The starting design is a 64-residue minibinder, an extended loop followed by two helices, set against an acetyltransferase (GNAT) domain-containing protein from Succinivibrionaceae.

Target: MRLTVFHDYEPEPLWTKSLNKLIDPMNFNDIQQLGHVHLAVFNDGVVGISVTDNNHIVYIKVRDITRRRGVGKYLLEETNRFVLKNNESVIIDTGIFPASEQDGLAYFLETQGYIKSKDNDKIFIFRN

Starting design: QNFFFFPTRLKKLSERQKKVLRKKAQELALRKAAKTGKKVKPAEEFTDEEVERVLDEYREEQNQ

A model of the two together, with the target as the first chain:
């Protein structure tokens, strides 16, 4: 059993149900148009997704049904690694997400080494 | 566990990303129109505020 993150990978047919449930109301084609797609897969099921546009994370979602809370951490680590290959930093503007979720996302990002921007308290930055 | 949903605030998004969300908002409006008989305008006629409202309503419905 292992958790793997796939970058810019066409989903296997076996993943279709779990992927579609995770990203509803979006479909995978919609998601791909937002940027580079990163899929966290465990036991042939999609358990998390993020999307990057240049050095920005513009979508991130993790299923609540996993027995371990490490899916979000690992997905974010692998997403950061992908972005940092060609960029100096990874940026998340938490202000693009629903207001009720912004504080929880900010807290999570801080636990993962993101630093709040001095210029905008909604923007979080990860640097090497 | 927190779920983080797709973006619902368009101001900071690229025009390409806004176009994706306008299309999705129109599709969600069509789902509701099937139940109410209302007409739905083309996706390109949705304002950012209208898209945000449709996406917010969907999220609220999923949380109930």
């Amino acid at each position: 059993m292992r958790l793997t993150v796939f970058h810019d990978y066409e989903p296997e047919p076996l993943w279709t149900k779990s992927l579609n449930k995770l990203i509803d109301p979006m479909n995978f084609n919609d998601i791909q148009q937002l940027g580079h797609v990163h899929l966290a897969v465990f036991n042939d099921g999609v358990v998390g997704i993020s999307v990057t546009d240049n050095n920005h994370i513009v979508y991130i979602k993790v299923r609540d049904i996993t027995r371990r809370r490490g899916v979000g951490k690992y997905l974010l680590e692998e997403t950061n690694r992908f972005v940092l290959k060609n960029n100096e930093s990874v940026i998340i503007d938490t202000g693009i997400f629903p207001a009720s979720e912004q504080d929880g996302l900010a807290y999570f990002l801080e636990t993962q080494g993101y630093i709040k921007s001095k210029d905008n308290d909604k923007i979080f930055i990860f640097r090497n | 566990q927190n779920f983080f949903f797709f973006p619902t605030r368009l101001k900071k998004l690229s025009e390409r990303q806004k176009k994706v969300l306008r299309k999705k908002a129109q599709e969600l409006a069509l789902r509701k129109a099937a139940k109410t008989g209302k007409k739905v305008k083309p996706a390109e006629e949705f304002t950012d505020e209208e898209v945000e409202r449709v996406l917010d309503e969907y999220r609220e419905e999923q949380n109930q």

The binder's phenylalanine-rich loop lies along the target strand from Tyr59 to Val62, then pairs its backbone with target Ile96. The first helix crosses target Pro25, Met26, Asp30 and Leu34, while the second reaches target Pro25 and Pro98. All structures and outcomes here come from a prediction model and its interface score, not from experiments.

What happens with Thr8Trp in the loop and Lys24Phe in the first helix? The variant ties with the start. Trp8 keeps the backbone bond to target Ile96 and adds contact with Phe97. Phe24 still covers target Pro25 and Met26, but gives up lysine's hydrogen bond and its salt bridge to Asp30. Gains and losses may cancel.

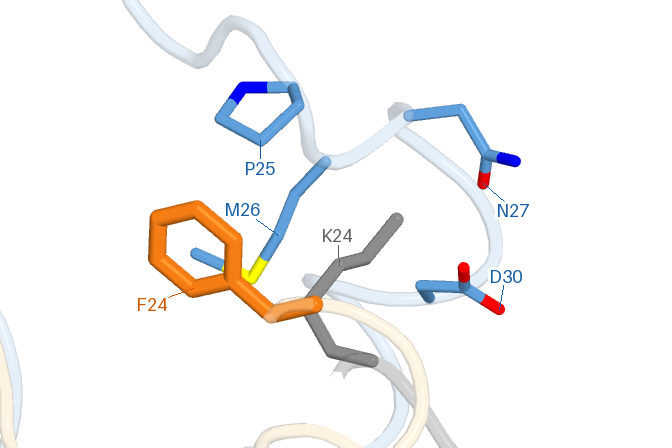
Lys24Phe beside target Pro25, Met26 and Asp30, with the old side chain gray, the new one orange and target residues blue. Only one of the repeated predictions is pictured each time, with dashes for its possible hydrogen bonds; some don't hold up in repeat predictions, and the text doesn't count them.

And Thr8Trp with Val20Tyr? This pair is inferior by the score, and the binder cannot be placed reliably. Since Trp8 is tolerated in the previous variant, suspicion falls on Tyr20, perhaps too bulky for valine's place against target Asp30, Gln33 and Leu34.

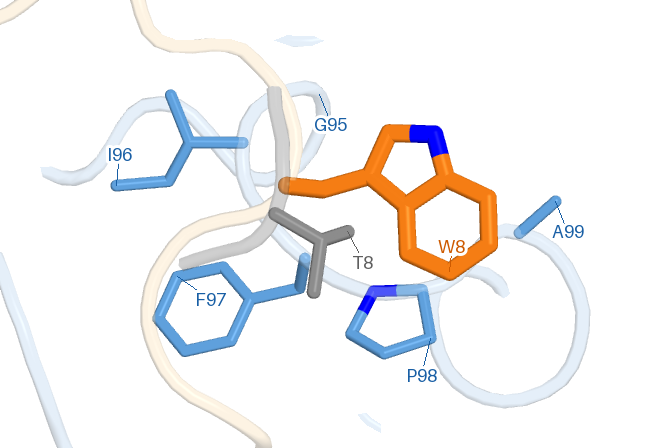
Thr8Trp near target Ile96, Phe97 and Pro98.

How do Thr8Gly, Arg9His and Arg59Phe fare together? They are inferior, with no dependable structure. The original residues hold target Gly95, Ile96 and Pro98. Glycine could loosen the loop's backbone pairing, but no single mutation can be blamed.

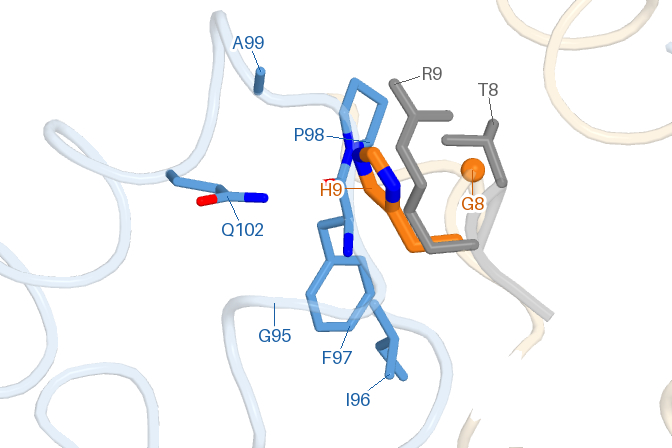
Arg9His and Thr8Gly along target Gly95 to Ala99.

What about Phe5Tyr with Tyr58Leu? The score is essentially unchanged. In the loop, Tyr5 pairs its backbone with target Ile60 and extends its packing to Phe97 and Leu105. In the second helix, Leu58 still meets target Pro25 but lacks a hydroxyl to bond with Asp24.

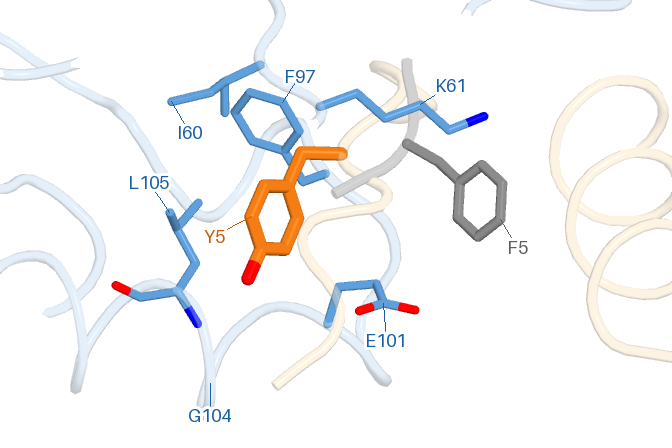
Phe5Tyr among target Ile60, Phe97, Glu101 and Leu105.

Do Phe4Ser and Arg59Tyr change the picture? They come out level with the start. The small Ser4 touches target Lys61 instead of the hydrophobic Ile60, Leu105 and Phe108. The binder's new Tyr59 keeps target Pro98 and adds a hydrogen bond to Glu101, possibly compensating.

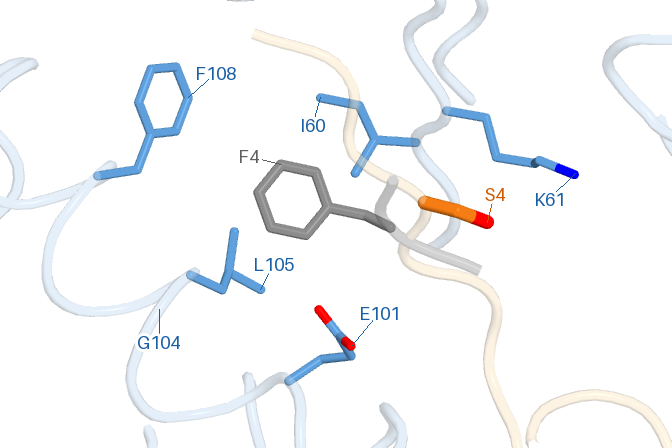
Phe4Ser with target Ile60, Lys61, Leu105 and Phe108.

What comes of Gln17Asn and Arg59Leu? Another tie, leaving the start as the incumbent. The shorter Asn17 still bonds to target Asp53 but no longer to the backbone of Leu34, which binder Arg16 picks up. Leu59 only grazes target Pro98.

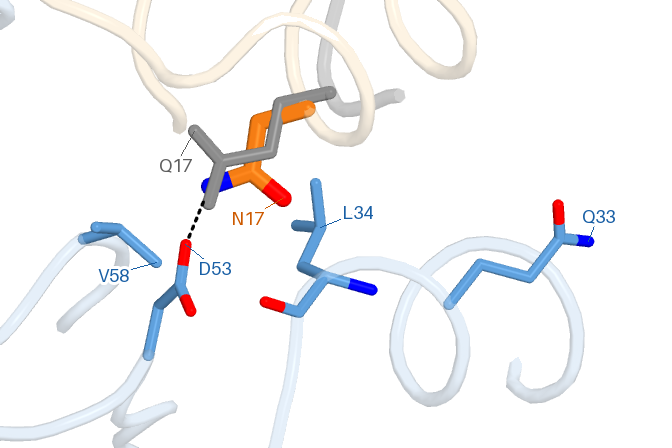
Gln17Asn near target Leu34 and Asp53.

What does Phe6Met do alone? It is superior by the score and becomes the incumbent. This loop residue keeps its contacts with target Pro25 and Tyr59 and adds Met26. A flexible hydrophobic chain plausibly follows this surface better than a rigid ring.

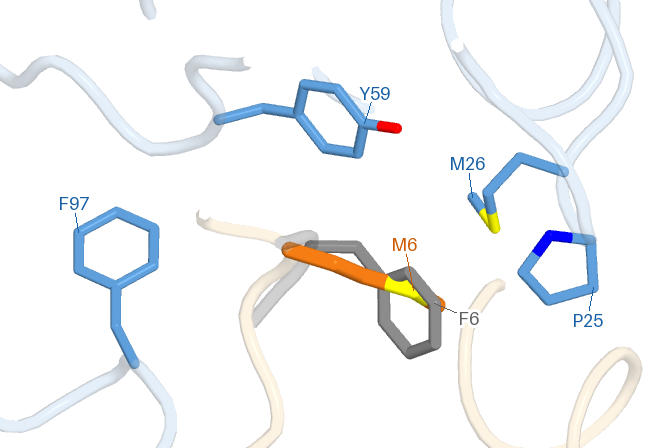
Phe6Met beside target Pro25, Met26 and Tyr59.

How does that design take Leu28Val and Arg59Trp? The variant is inferior, and its placement is uncertain. In the incumbent, Leu28 rests on target Pro25, while Arg59 hydrogen-bonds to target Ser100 and pairs with Glu101. Valine's shorter reach or the missing charge could each matter.

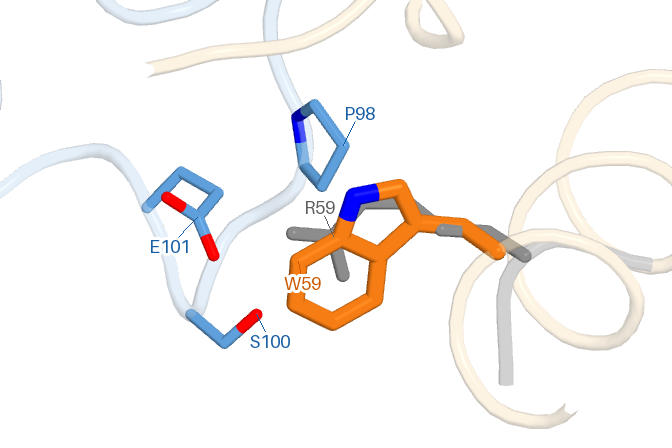
Arg59Trp near target Pro98, Ser100 and Glu101.

Does Gln1Asn matter? It scores about the same and is not kept. Either amide merely brushes the target around Arg63, so the binder's tip probably contributes little.

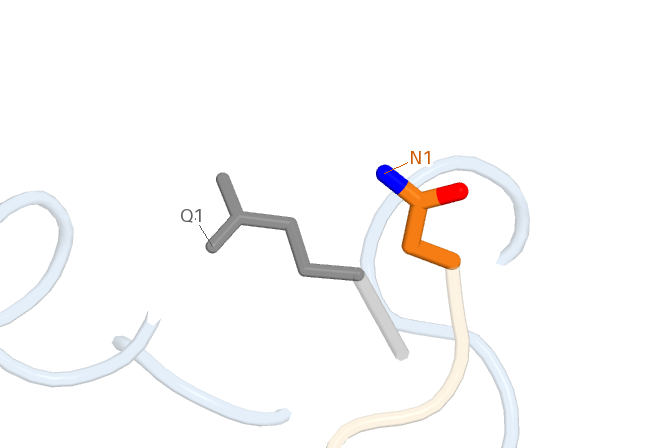
Gln1Asn, with the old binder overlaid on the new pose and no target residue near enough to draw.

What about Phe4Tyr with Asp56Trp? By the score it is inferior, and no trustworthy complex emerges. The incumbent's Phe4 lies against target Lys61, and its Asp56, in the second helix, has no steady partner. These contacts do not explain the loss.

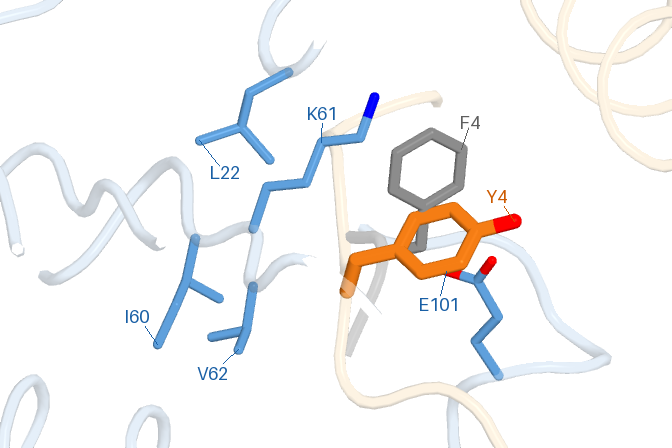
Phe4Tyr near target Ile60, Lys61 and Val62.

How do Met6Trp and Gln17Leu perform? They are inferior to the incumbent. Trp6 reaches more hydrophobic residues, including target Ile23, Ile31 and Leu34, but leaves Pro25. Leu17 cannot make glutamine's hydrogen bonds to target Leu34 and Asp53, and binder Phe3 loses its backbone bond to target Val62. The extra packing may not repay those losses.

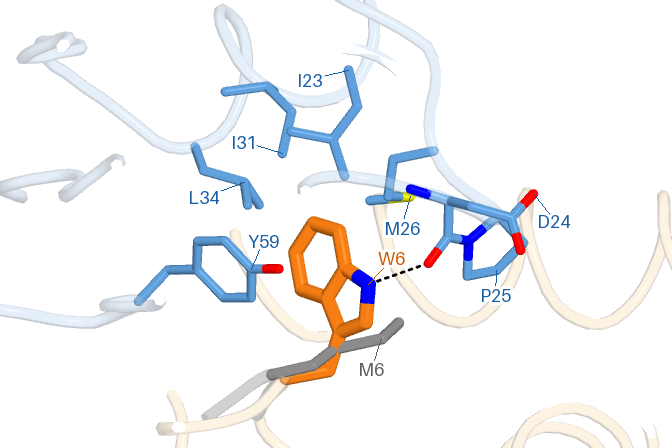
Met6Trp among target Ile23, Met26, Ile31, Leu34 and Tyr59.

What if Phe4Glu, Arg9Gln and Gln17Ala arrive together? The result is inferior, with no clear binding arrangement. Alanine cannot supply the Gln17 hydrogen bonds, and the loop mutations replace side chains that lie against target Lys61 and Ile96. Any of the three could contribute.

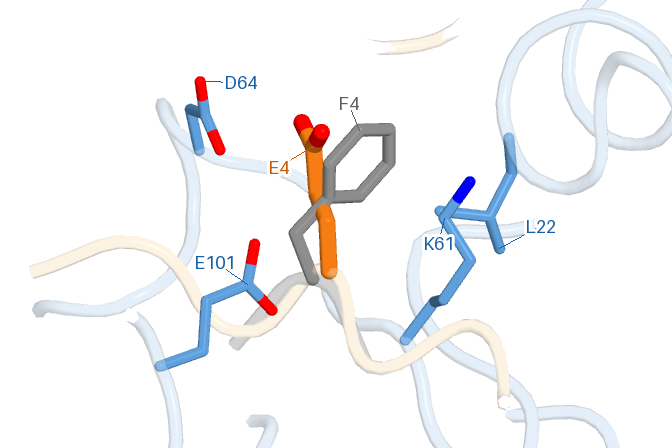
Phe4Glu near target Leu22, Lys61, Asp64 and Glu101.

And Asn2Asp with Arg9Val? This variant is inferior by the score. Asp2 puts a negative charge near target Asp64, where repulsion is likely. The shorter, branched Val9 preserves the backbone bond to target Ile96 but loses contact with Gly95.

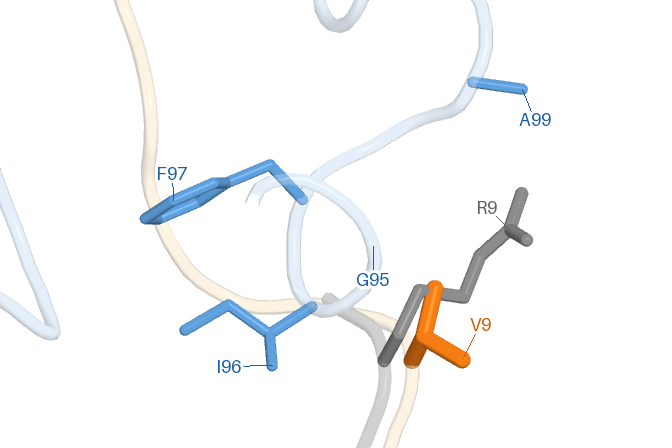
Arg9Val beside target Gly95 and Ile96.

What do Phe4Ser, Lys24Met and Arg59Tyr do together? They are far superior by the score, and all three carry forward. Ser4 stays against target Lys61, and binder Tyr59 lies on target Pro98 and Glu101 without arginine's polar bonds. Met24 covers target Pro25 and Met26, which binder Met6 now leaves. The salt bridge from position 24 to target Asp30 goes, while binder Lys23 gains contact there.

Methionine may suit this hydrophobic patch better than lysine. The other two mutations tie when tried as a pair, but that variant lacks Met6, so the comparison does not isolate Met24.

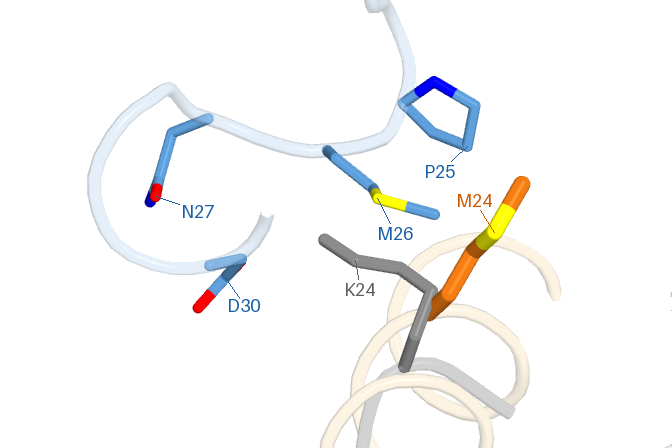
Lys24Met beside target Pro25, Met26 and Asp30.

What follows from Ser4Phe, a reversal, plus Arg9Lys? The variant is superior and takes over as incumbent. Phe4 lies on target Tyr59 as well as Lys61, while Lys9 holds target Ile96 just as arginine does. The ring's added packing is a plausible reason, though neither mutation is tested alone.

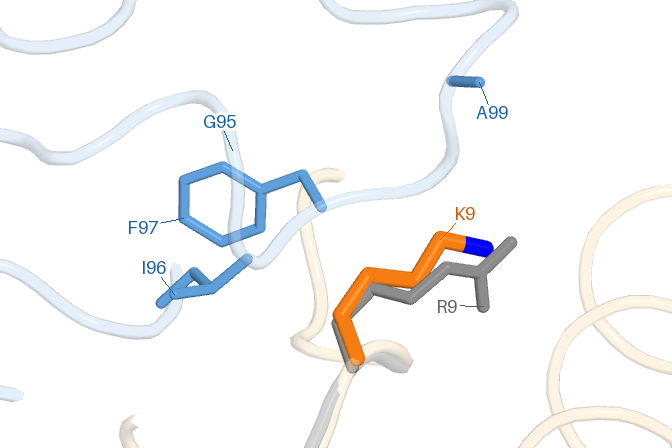
Arg9Lys near target Gly95, Ile96 and Phe97.

How about Tyr58Ile on its own? It is far inferior by the score. Tyrosine rests on target Pro25 and bonds to the backbone of Asp24, whereas isoleucine makes no lasting contact. Leucine keeps the Pro25 contact in an earlier tied variant, which suggests that reaching the proline matters more than the hydroxyl does.

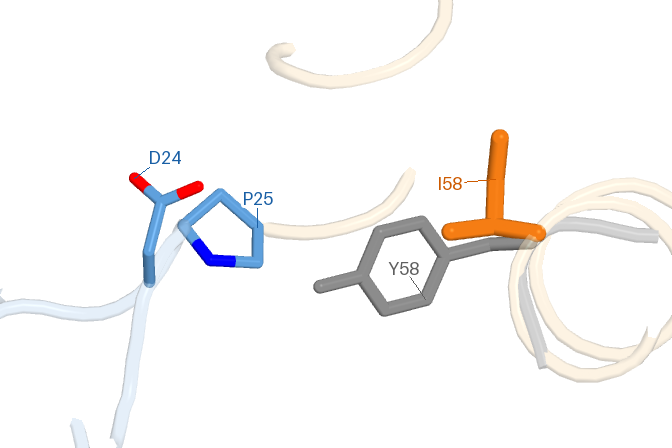
Tyr58Ile opposite target Asp24 and Pro25.

Where do Val20Glu and Tyr59Thr leave the binder? Far inferior to the incumbent. Glu20 keeps valine's packing partners but brings a negative charge beside target Asp30, which also loses its contact with binder Lys23. Thr59 touches target Pro98 but no longer Glu101. Repulsion and lost packing may both count.

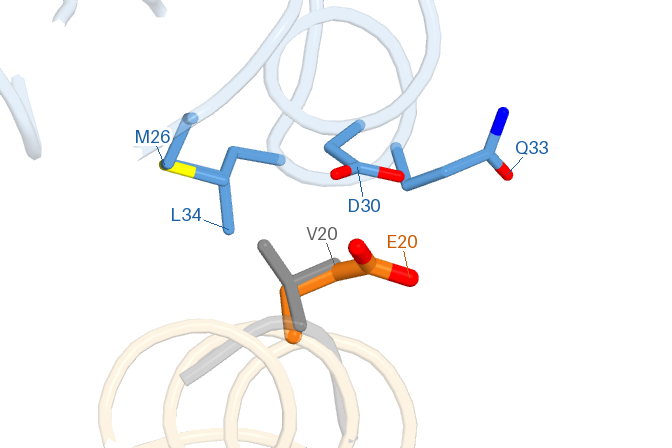
Val20Glu among target Asp30, Gln33 and Leu34.

What happens with Pro7Met, Lys9Met and Asp56Trp? The score rates them far inferior, and the binder's position is unresolved. Pro7 and Lys9 both lie against target Ile96 in the incumbent, so losing proline's rigidity could unsettle that grip. Trp56 is also suspect, since both variants containing it fare poorly.

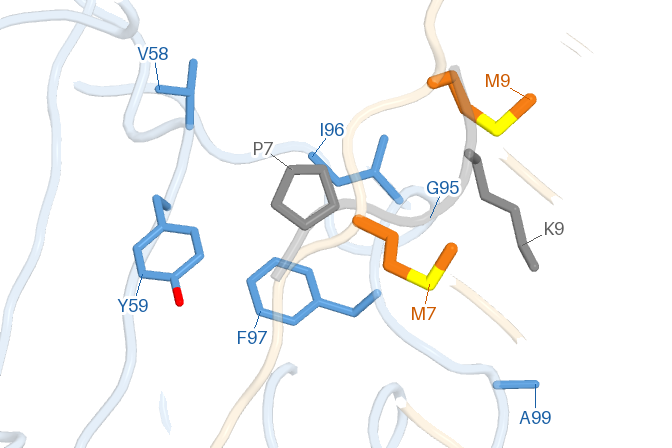
Lys9Met and Pro7Met near target Tyr59, Gly95 and Ile96.

And Thr8Arg with Asp56Glu? This variant is far inferior by the score. Arg8 loses threonine's backbone bond to target Ile96 and its contact with Pro98, and binder Pro7 comes off target Ile96 too. Position 56 hardly meets the target in either form, so the disturbed loop is the likelier cause.

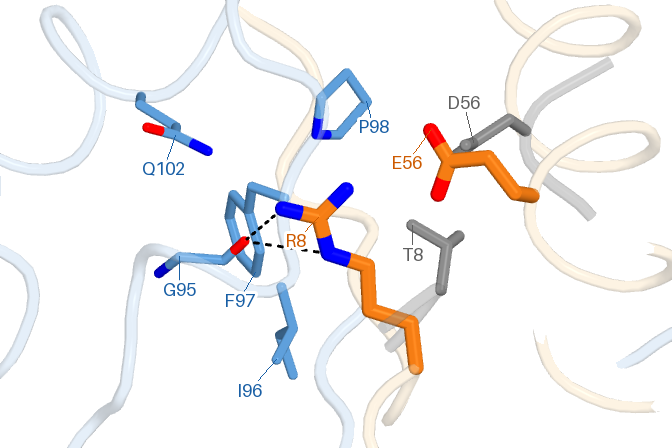
Thr8Arg and Asp56Glu near target Gly95, Ile96 and Pro98.

The best design overall carries Phe6Met, Arg9Lys, Lys24Met and Arg59Tyr. It is far superior to the start by the score, and its interface is predicted with confidence.

Final design: QNFFFMPTKLKKLSERQKKVLRKMAQELALRKAAKTGKKVKPAEEFTDEEVERVLDEYYEEQNQ

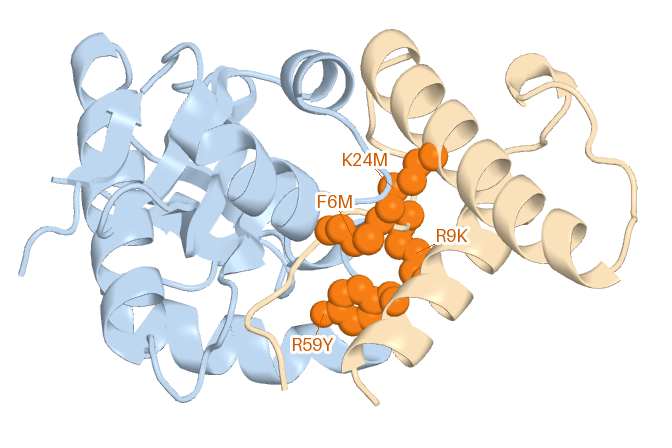
The final complex, with the target pale blue, the binder pale orange and side chains that differ from the start as orange spheres.

The predictions favor a binder loop anchored by backbone hydrogen bonds in two places: Phe3 and Phe5 to target Val62 and Ile60, and Thr8 and Lys9 to target Ile96. Aromatic rings at binder positions 3 to 5, a flexible methionine at 6, proline at 7 and a long basic side chain at 9 supply the surrounding packing.

On the binder's helices, they favor an amide at 17 for target Asp53, a compact hydrophobic residue at 20, and Met24, Leu28 and Tyr58 gathered around target Pro25. Tyrosine at binder position 59 spans target Pro98 and Glu101, while binder Lys12, Lys23 and Arg31 pair with target Asp93, Asp30 and Asp24, respectively.

The clearest thing to avoid is a side chain at binder position 58 that cannot reach target Pro25. With less certainty, because the mutations come in groups, the predictions also disfavor acids facing target Asp30 or Asp64, large rings at binder positions 20 and 56, a nonpolar residue at 17, and loop changes that break the pairing with target Ile96.